The target is a Replication factor-A protein 1 N-terminal domain-containing protein from Rotaria.

Target sequence: MHDVFISDRFNMSGQRLTTGALLRYLRGNSSEKAILQVVGIKTIDSKTDDPSVSAKRYRLMLSDGKSTFSSCMLGTQMNQLIEMNSLKENSIVRIDRVMVNAIDKQTGRVMLMLYELEVLQSDSERIGDPVALPLTDIINNGNNNTNRSETNDNNQTSTTTGKKNSC

Starting minibinder: NRELADQMEGAIESIRFAIEEGVPNLADSLEDQVAKIRDPEVRELLQELLEAARGKSPEEYLRIFRVYYRKFLRIMRARAAQ

Predicted structure:
């Protein structure tokens, strides 16, 4: 009966993913604090011969409920989240600071660096049935990077809350 | 400060990722990002890395990268001790 109301964008605890946020990040709109799901974690071994220096990196696959993107690197100051099992597969996170870095000008390949995030829910089921975000979607609109307007809220907070003192 | 450290971390990780993905002419793709690094010691180190490996095979580039990565970590540790 009530199982019918669980949408493919919510988990059982009521967390909702920010649909479309991955593509918006990849197009340079990195001010958004999107709620995403970690759908994969891989350890990247940084072959150094100094065992006293932690060189471990974690590569994440993130989901916004519609799409996944696998070239996401976790900032090393957050490694403890994974190592203490707070951040794990299917965890729900809010991204607080992210940057897009181009790695190949000829193909338009990019990566995301995740510098700050908060684990909202450590254990979750998989939300939705997302599919990999194709590079062509990034390239086709990525060269129109007019990121000034995306961070400007001159009519956003007032208009969103109503113009006539409704907030 | 954190923003400067993030910029430097982002630059060297972009280089590592490009090497591991076999990006051709990665020096051309990454030189502008490296040039924006405000710390002159790190900027010059990573500029040397990009040039030292130009035209090398991916395996040789990775060997060169490991040498520079150790130097980078040593600099970053020294900055954190201040």
């Amino acid at each position: 009966m009530h199982d019918v109301f669980i949408s493919d964008r919510f988990n059982m605890s009521g967390q909702r993913l920010t649909t479309g946020a991955l593509l918006r990040y990849l197009r340079g709109n990195s001010s958004e604090k999107a709620i995403l799901q970690v759908v994969g974690i891989k350890t990247i071994d940084s072959k150094t011969d100094d065992p006293s220096v932690s060189a471990k990196r974690y590569r994440l696959m993130l989901s916004d409920g519609k799409s996944t993107f696998s070239s996401c690197m976790l900032g090393t100051q957050m490694n403890q989240l994974i190592e203490m099992n707070s951040l794990k597969e299917n965890s729900i996170v809010r991204i607080d600071r992210v940057m897009v870095n181009a790695i190949d000008k000829q193909t338009g390949r990019v990566m995301l660096m995740l510098y700050e995030l908060e684990v909202l829910q450590s254990d979750s089921e998989r939300i939705g049935d997302p599919v990999a975000l194709p590079l062509t979607d990034i390239i086709n609109n990525g060269n129109n990077n007019t990121n000034r307007s995306e961070t400007n809220d001159n009519n956003q907070t007032s208009t969103t809350t109503g113009k006539k003192n409704s907030c | 400060n954190r923003e400067l450290a993030d910029q430097m971390e982002g630059a060297i990780e972009s280089i590592r990722f490009a090497i591991e993905e076999g990006v051709p002419n990665l020096a051309d793709s990454l030189e502008d990002q490296v040039a924006k690094i405000r710390d002159p010691e790190v900027r010059e180190l990573l500029q040397e890395l990009l040039e030292a490996a130009r035209g090398k095979s991916p395996e040789e580039y990775l060997r060169i990268f490991r040498v520079y990565y150790r130097k980078f970590l040593r600099i970053m540790r020294a900055r954190a001790a201040q």

All structures and binding changes here are computed predictions, not experimental observations.

The first mutant is p.Ser14Ala, in the binder's first helix, where the serine hydrogen-bonds to the target's Asn101. For binding, the mutation is predicted to be inconsequential. Alanine packs against Asn101 instead, suggesting that the hydrogen bond is dispensable. The starting design remains the parent sequence.

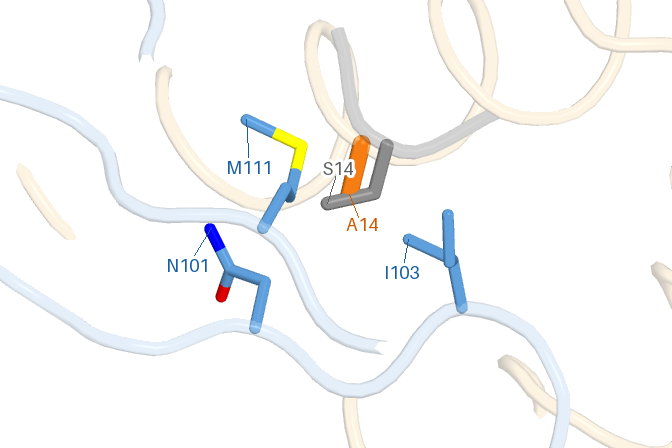
p.Ser14Ala near the target's Asn101, Ile103 and Met111, with the old side chain gray, the new one orange and target residues blue. The close-ups each come from a single predicted structure, whose polar contacts are dashed; the text follows the consensus of the predictions, so the two can differ.

p.Val23Trp changes a binder loop residue that rests against the target's Asp104. Next to the parent sequence, this mutant is expected to bind far worse. No reliable binding arrangement emerges, perhaps because the bulky indole cannot fit where valine sits.

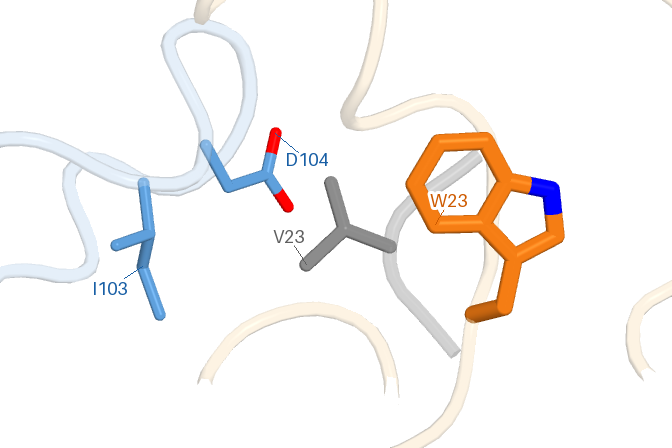
p.Val23Trp, laid onto the earlier pose, with the target's Ile103 and Asp104.

In the fourth helix, p.Tyr69Asn replaces a ring that only grazes the target's Ser46 and Ala55. The modelled complex appears about as stable as before. Asparagine hydrogen-bonds to the target's Ser54, and the binder's Leu62 and Phe65 settle against the target's Thr48, but with no clear gain, tyrosine stays.

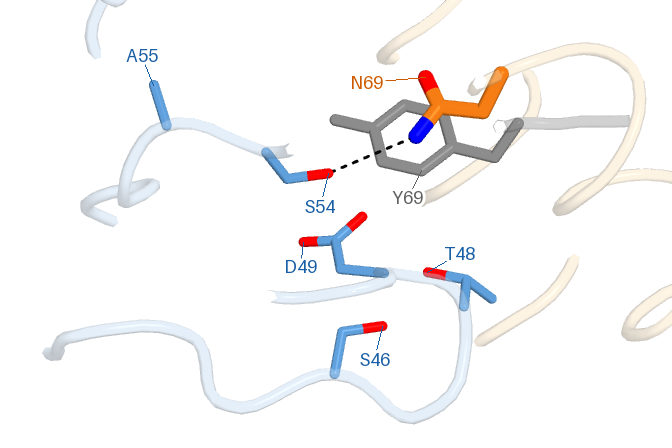
p.Tyr69Asn with the target's Ser46, Thr48, Asp49, Ser54 and Ala55.

p.Glu13Pro removes a first-helix glutamate that lies against the target's Arg57 and forms a salt bridge with it. This mutant is predicted to bind much less tightly. Its placement becomes uncertain, plausibly because proline both erases the charge pair and disrupts the helix.

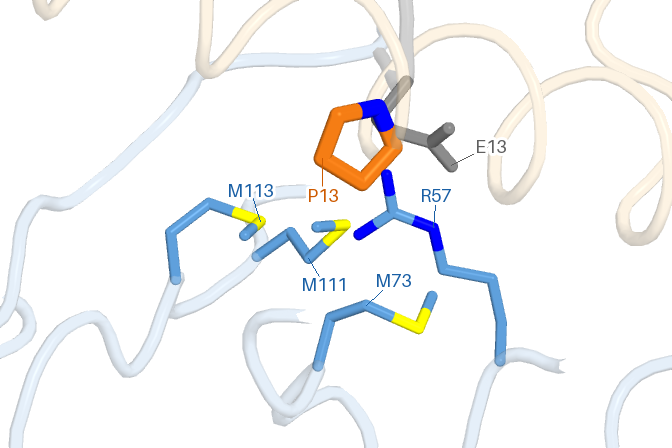
p.Glu13Pro with the target's Arg57, Met73, Met111 and Met113.

Next comes p.Ser14Phe + p.Arg16Gln + p.Arg77Phe. Ser14 and Arg16 hydrogen-bond to the target's Asn101 and Ser46, respectively, while Arg77 in the fourth helix brushes its Ser52 and Val53. The computed verdict: strongly destabilizing for binding. No convincing complex forms. Crowding at position 14 is one possibility, but the three effects cannot be separated.

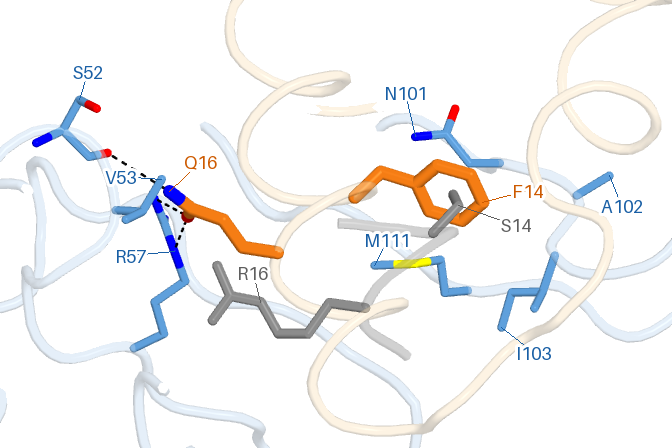
p.Ser14Phe and p.Arg16Gln amid target residues including Arg57, Asn101, Ile103 and Met111.

p.Arg16Gly + p.Leu30His + p.Lys71Arg alters three helices. Arg16 hydrogen-bonds to the target's Ser46, Leu30 in the second helix skims its Ala102 and Ile103, and Lys71 in the fourth has no lasting contact. The combination is predicted to benefit binding and becomes the parent sequence. His30 packs against the target's Ile103 and hydrogen-bonds to its backbone, which a leucine side chain cannot do. The binder's Ala18 also meets Ile103, and its Ser14 trades the Asn101 hydrogen bond for packing. Neither Gly16 nor Arg71 holds a steady contact, though the gain cannot be assigned to any one mutation.

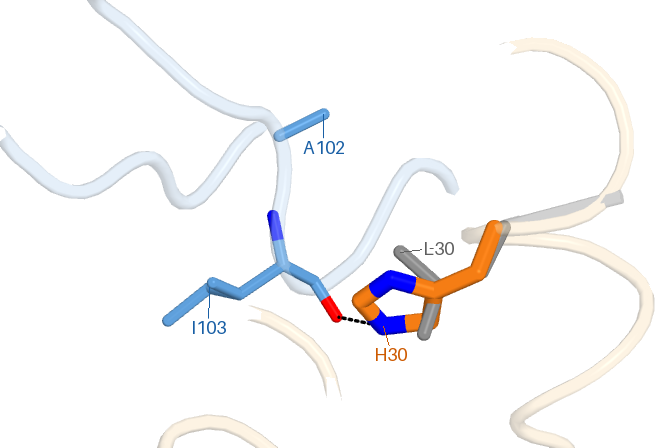
p.Leu30His with the target's Ala102 and Ile103.

p.Glu9Gln neutralizes a first-helix residue that forms a salt bridge with the target's Arg57, hydrogen-bonds to its Thr76 and packs against its Met113. Next to the parent sequence, the mutant is expected to bind better, and it is carried forward. Gln9 hydrogen-bonds to the target's Gln77 and lies against Met113 and Tyr115, where a neutral amide may be more comfortable than a charge. The binder's Arg2 and Tyr69 now lean on the target's Arg97 and Arg57, respectively, while Ser14 leaves Asn101.

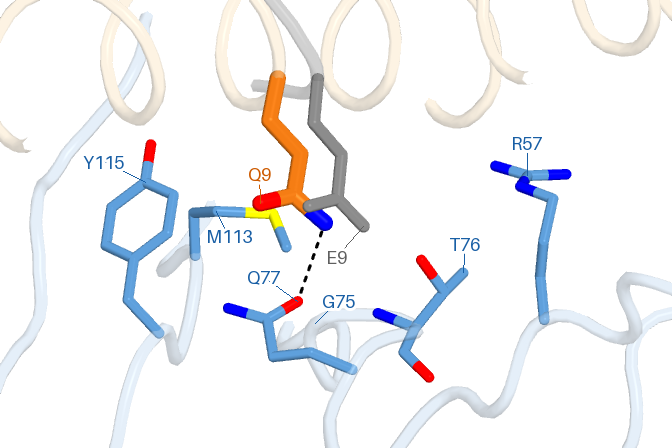
p.Glu9Gln with the target's Arg57, Thr76, Gln77, Met113 and Tyr115.

p.Ser14Gln lengthens a binder side chain that now rests on the target's Met111. The modelled complex appears far less stable than that of the parent sequence. The binder finds no dependable position. With alanine tolerated and the phenylalanine-containing mutant faring poorly, limited room is the likely reason.

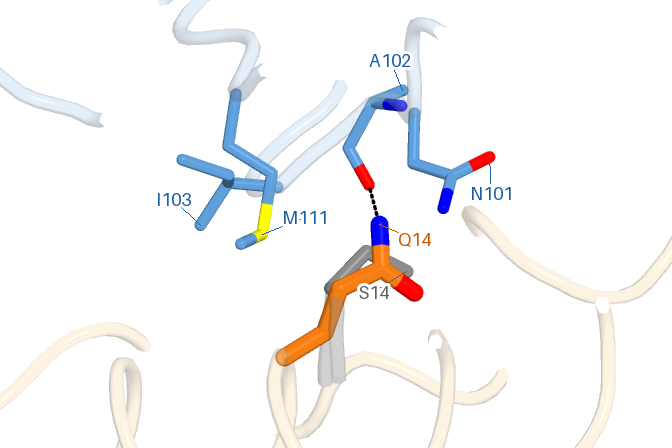
p.Ser14Gln with the target's Asn101, Ala102, Ile103 and Met111.

p.Phe65Asn replaces a fourth-helix ring that packs against the target's Arg57. This mutant is predicted to bind much less tightly. Asn65 makes no steady contact and the binder shifts. Its Gln33 reaches the target's Asn101, but His30 loses its hydrogen bond, and Arg66 and Tyr69 let go of the target's Lys47 and Arg57. An aromatic face suits arginine's flat, charged end and may help seat the whole binder.

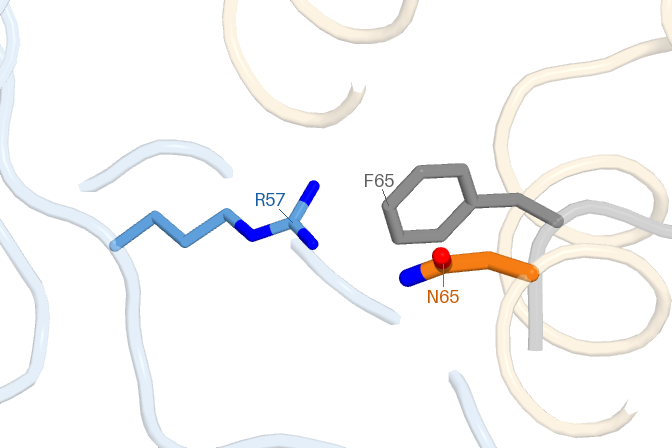
p.Phe65Asn and the target's Arg57, with the old binder laid onto the new pose.

In p.Phe17Ile + p.Glu20Leu + p.Phe65Asp, all three original residues touch the target: Phe17 nestles among Arg59, Ser71, Met73, Ile103 and Met111, Glu20 meets Ile44, and Phe65 meets Arg57. The computed verdict: strongly destabilizing for binding. No credible docking remains. Losing two well-packed rings is a likely cause, though individual shares are unknown.

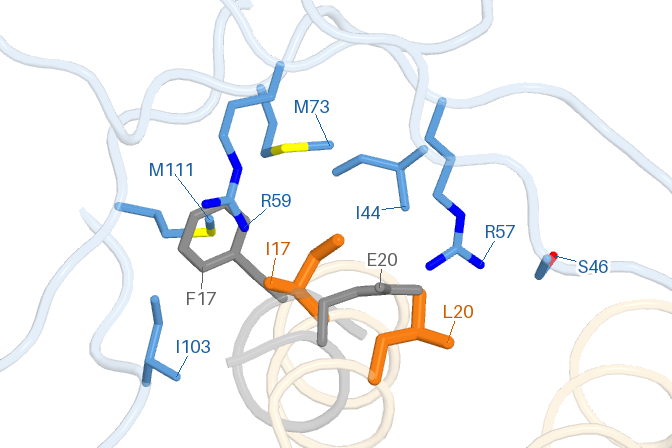
p.Phe17Ile and p.Glu20Leu with target residues including Ile44, Arg59, Met73, Ile103 and Met111.

p.Ala18Lys changes a small first-helix residue that sits against the target's Ile103. For binding, it is predicted to be very harmful. The complex has no well-defined arrangement, probably because a long, charged side chain is a poor match for this close hydrophobic contact.

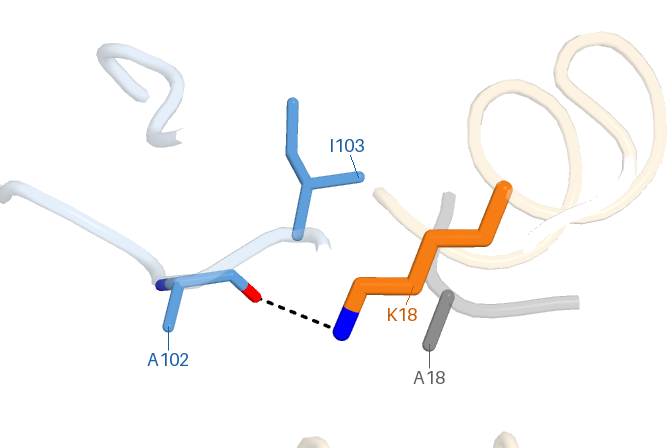
p.Ala18Lys with the target's Ala102 and Ile103.

p.Arg2Pro + p.Asp6Leu + p.Ala11Leu reworks the start of the first helix. Arg2 lies against the target's Arg97 despite their like charges, Asp6 forms a salt bridge with Arg97 and contacts the target's Tyr115, and Ala11 hardly reaches its Asn101. Next to the parent sequence, the mutant is expected to bind far worse. Pro2 makes no steady contact, and Leu11 remains peripheral. Leu6 keeps the backbone hydrogen bond to Tyr115 and packs against it and Arg97, but cannot pair charges. The binder's Gln9 and Ser29 also lose packing against the target's Tyr115 and Asp104. The missing salt bridge may matter, but it is not tested alone.

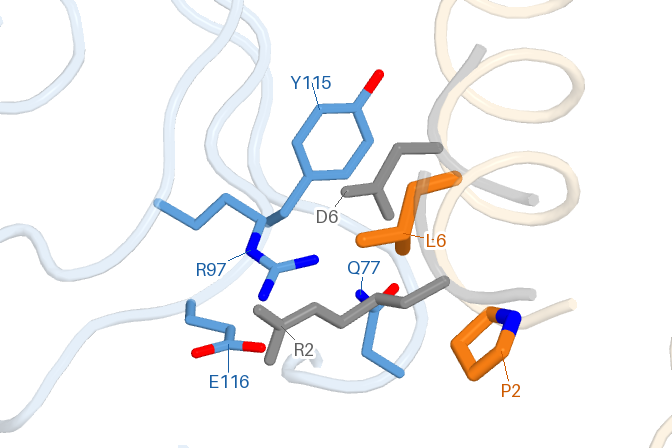
p.Asp6Leu and p.Arg2Pro with the target's Gln77, Arg97, Tyr115 and Glu116.

p.Glu20Gln removes the charge from a first-helix residue lying against the target's Ile44. The modelled complex appears less stable than that of the parent sequence. Gln20 scarcely reaches Ile44, and although the binder's Gln33 gains a hydrogen bond to the target's Asn101, Gln9 loses its hold on the target's Gln77 and Met113. A negative charge may suit this spot near the target's Arg57.

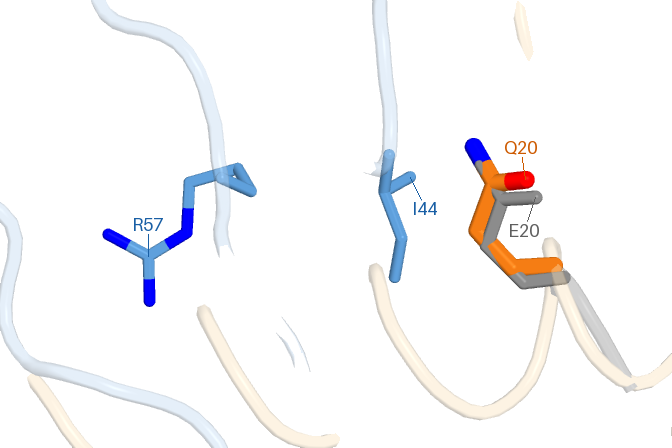
p.Glu20Gln with the target's Ile44 and Arg57.

p.Ser14Ala returns, this time with the binder's serine resting on the target's Met111. The mutant is predicted to bind more tightly and becomes the parent sequence. Ala14 packs against the target's Asn101, and the binder's Glu20 gains a salt bridge with the target's Arg57. Serine had already lost its hydrogen bond here, which may explain why a small, helix-friendly methyl group helps now after making no clear difference earlier.

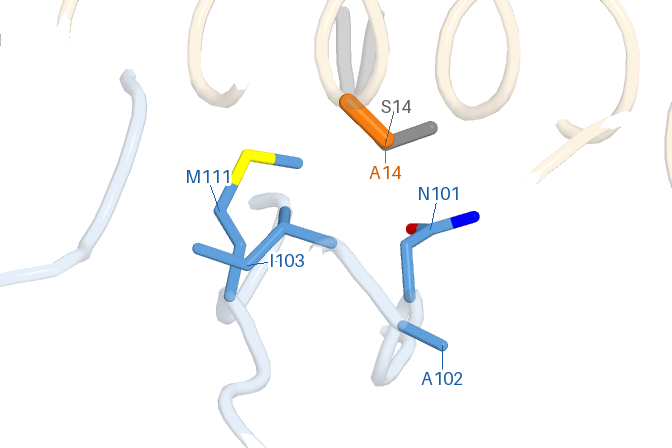
p.Ser14Ala with the target's Asn101, Ala102, Ile103 and Met111.

In the second helix, p.Ser29His enlarges a residue that touches the target's Asp104 and hydrogen-bonds to the backbone of its Lys105. The computed verdict: destabilizing for binding. His29 keeps both contacts and adds the target's Gln106, but the binder's Gly10 loses a backbone hydrogen bond to the target's Tyr115, and Ala14 parts from Asn101. The larger ring may nudge the first helix out of place, so serine stays.

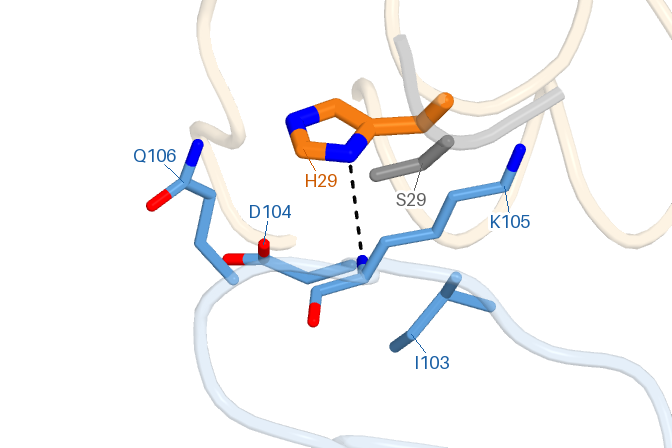
p.Ser29His with the target's Ile103, Asp104, Lys105 and Gln106.

The best design carries p.Glu9Gln + p.Ser14Ala + p.Arg16Gly + p.Leu30His + p.Lys71Arg. It is predicted to bind far better than the starting design, with a confidently modelled interface.

Final sequence: NRELADQMQGAIEAIGFAIEEGVPNLADSHEDQVAKIRDPEVRELLQELLEAARGKSPEEYLRIFRVYYRRFLRIMRARAAQ

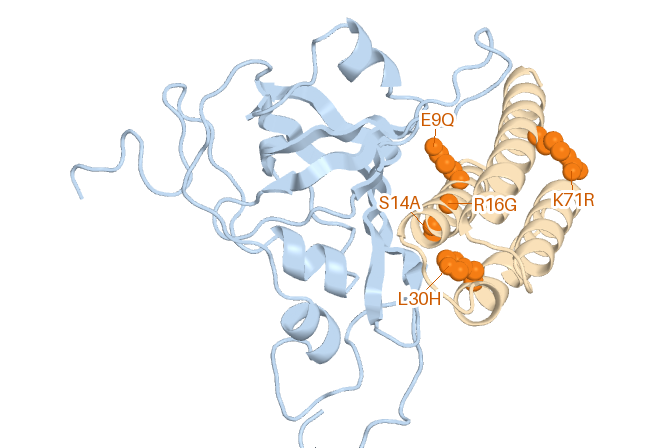
The final complex, with the target pale blue, the binder pale orange and side chains that differ from the start as orange spheres.

Against this target, the predictions favor a first helix lying closely along the strands. Its aromatic Phe17 sits among the target's Met73, Ile103 and Met111, flanked by small residues at binder positions 14 and 18. Acidic side chains meet the target's arginines: Asp6 pairs with Arg97, Glu13 and Glu20 with Arg57, and Glu21 with Arg59 and Arg109. At position 9, however, neutral glutamine is preferred.

Elsewhere on the binder, the predictions favor keeping Phe65 against the target's Arg57, and compact Val23 and Ser29 beside its Asp104. His30 supplies a hydrogen bond to the target's Ile103 backbone, and Asp32 pairs with its Lys105. The changes to avoid are added bulk at binder positions 14, 18, 23 and 29, proline at 13, loss of the charge at 20, and a small polar residue at 65.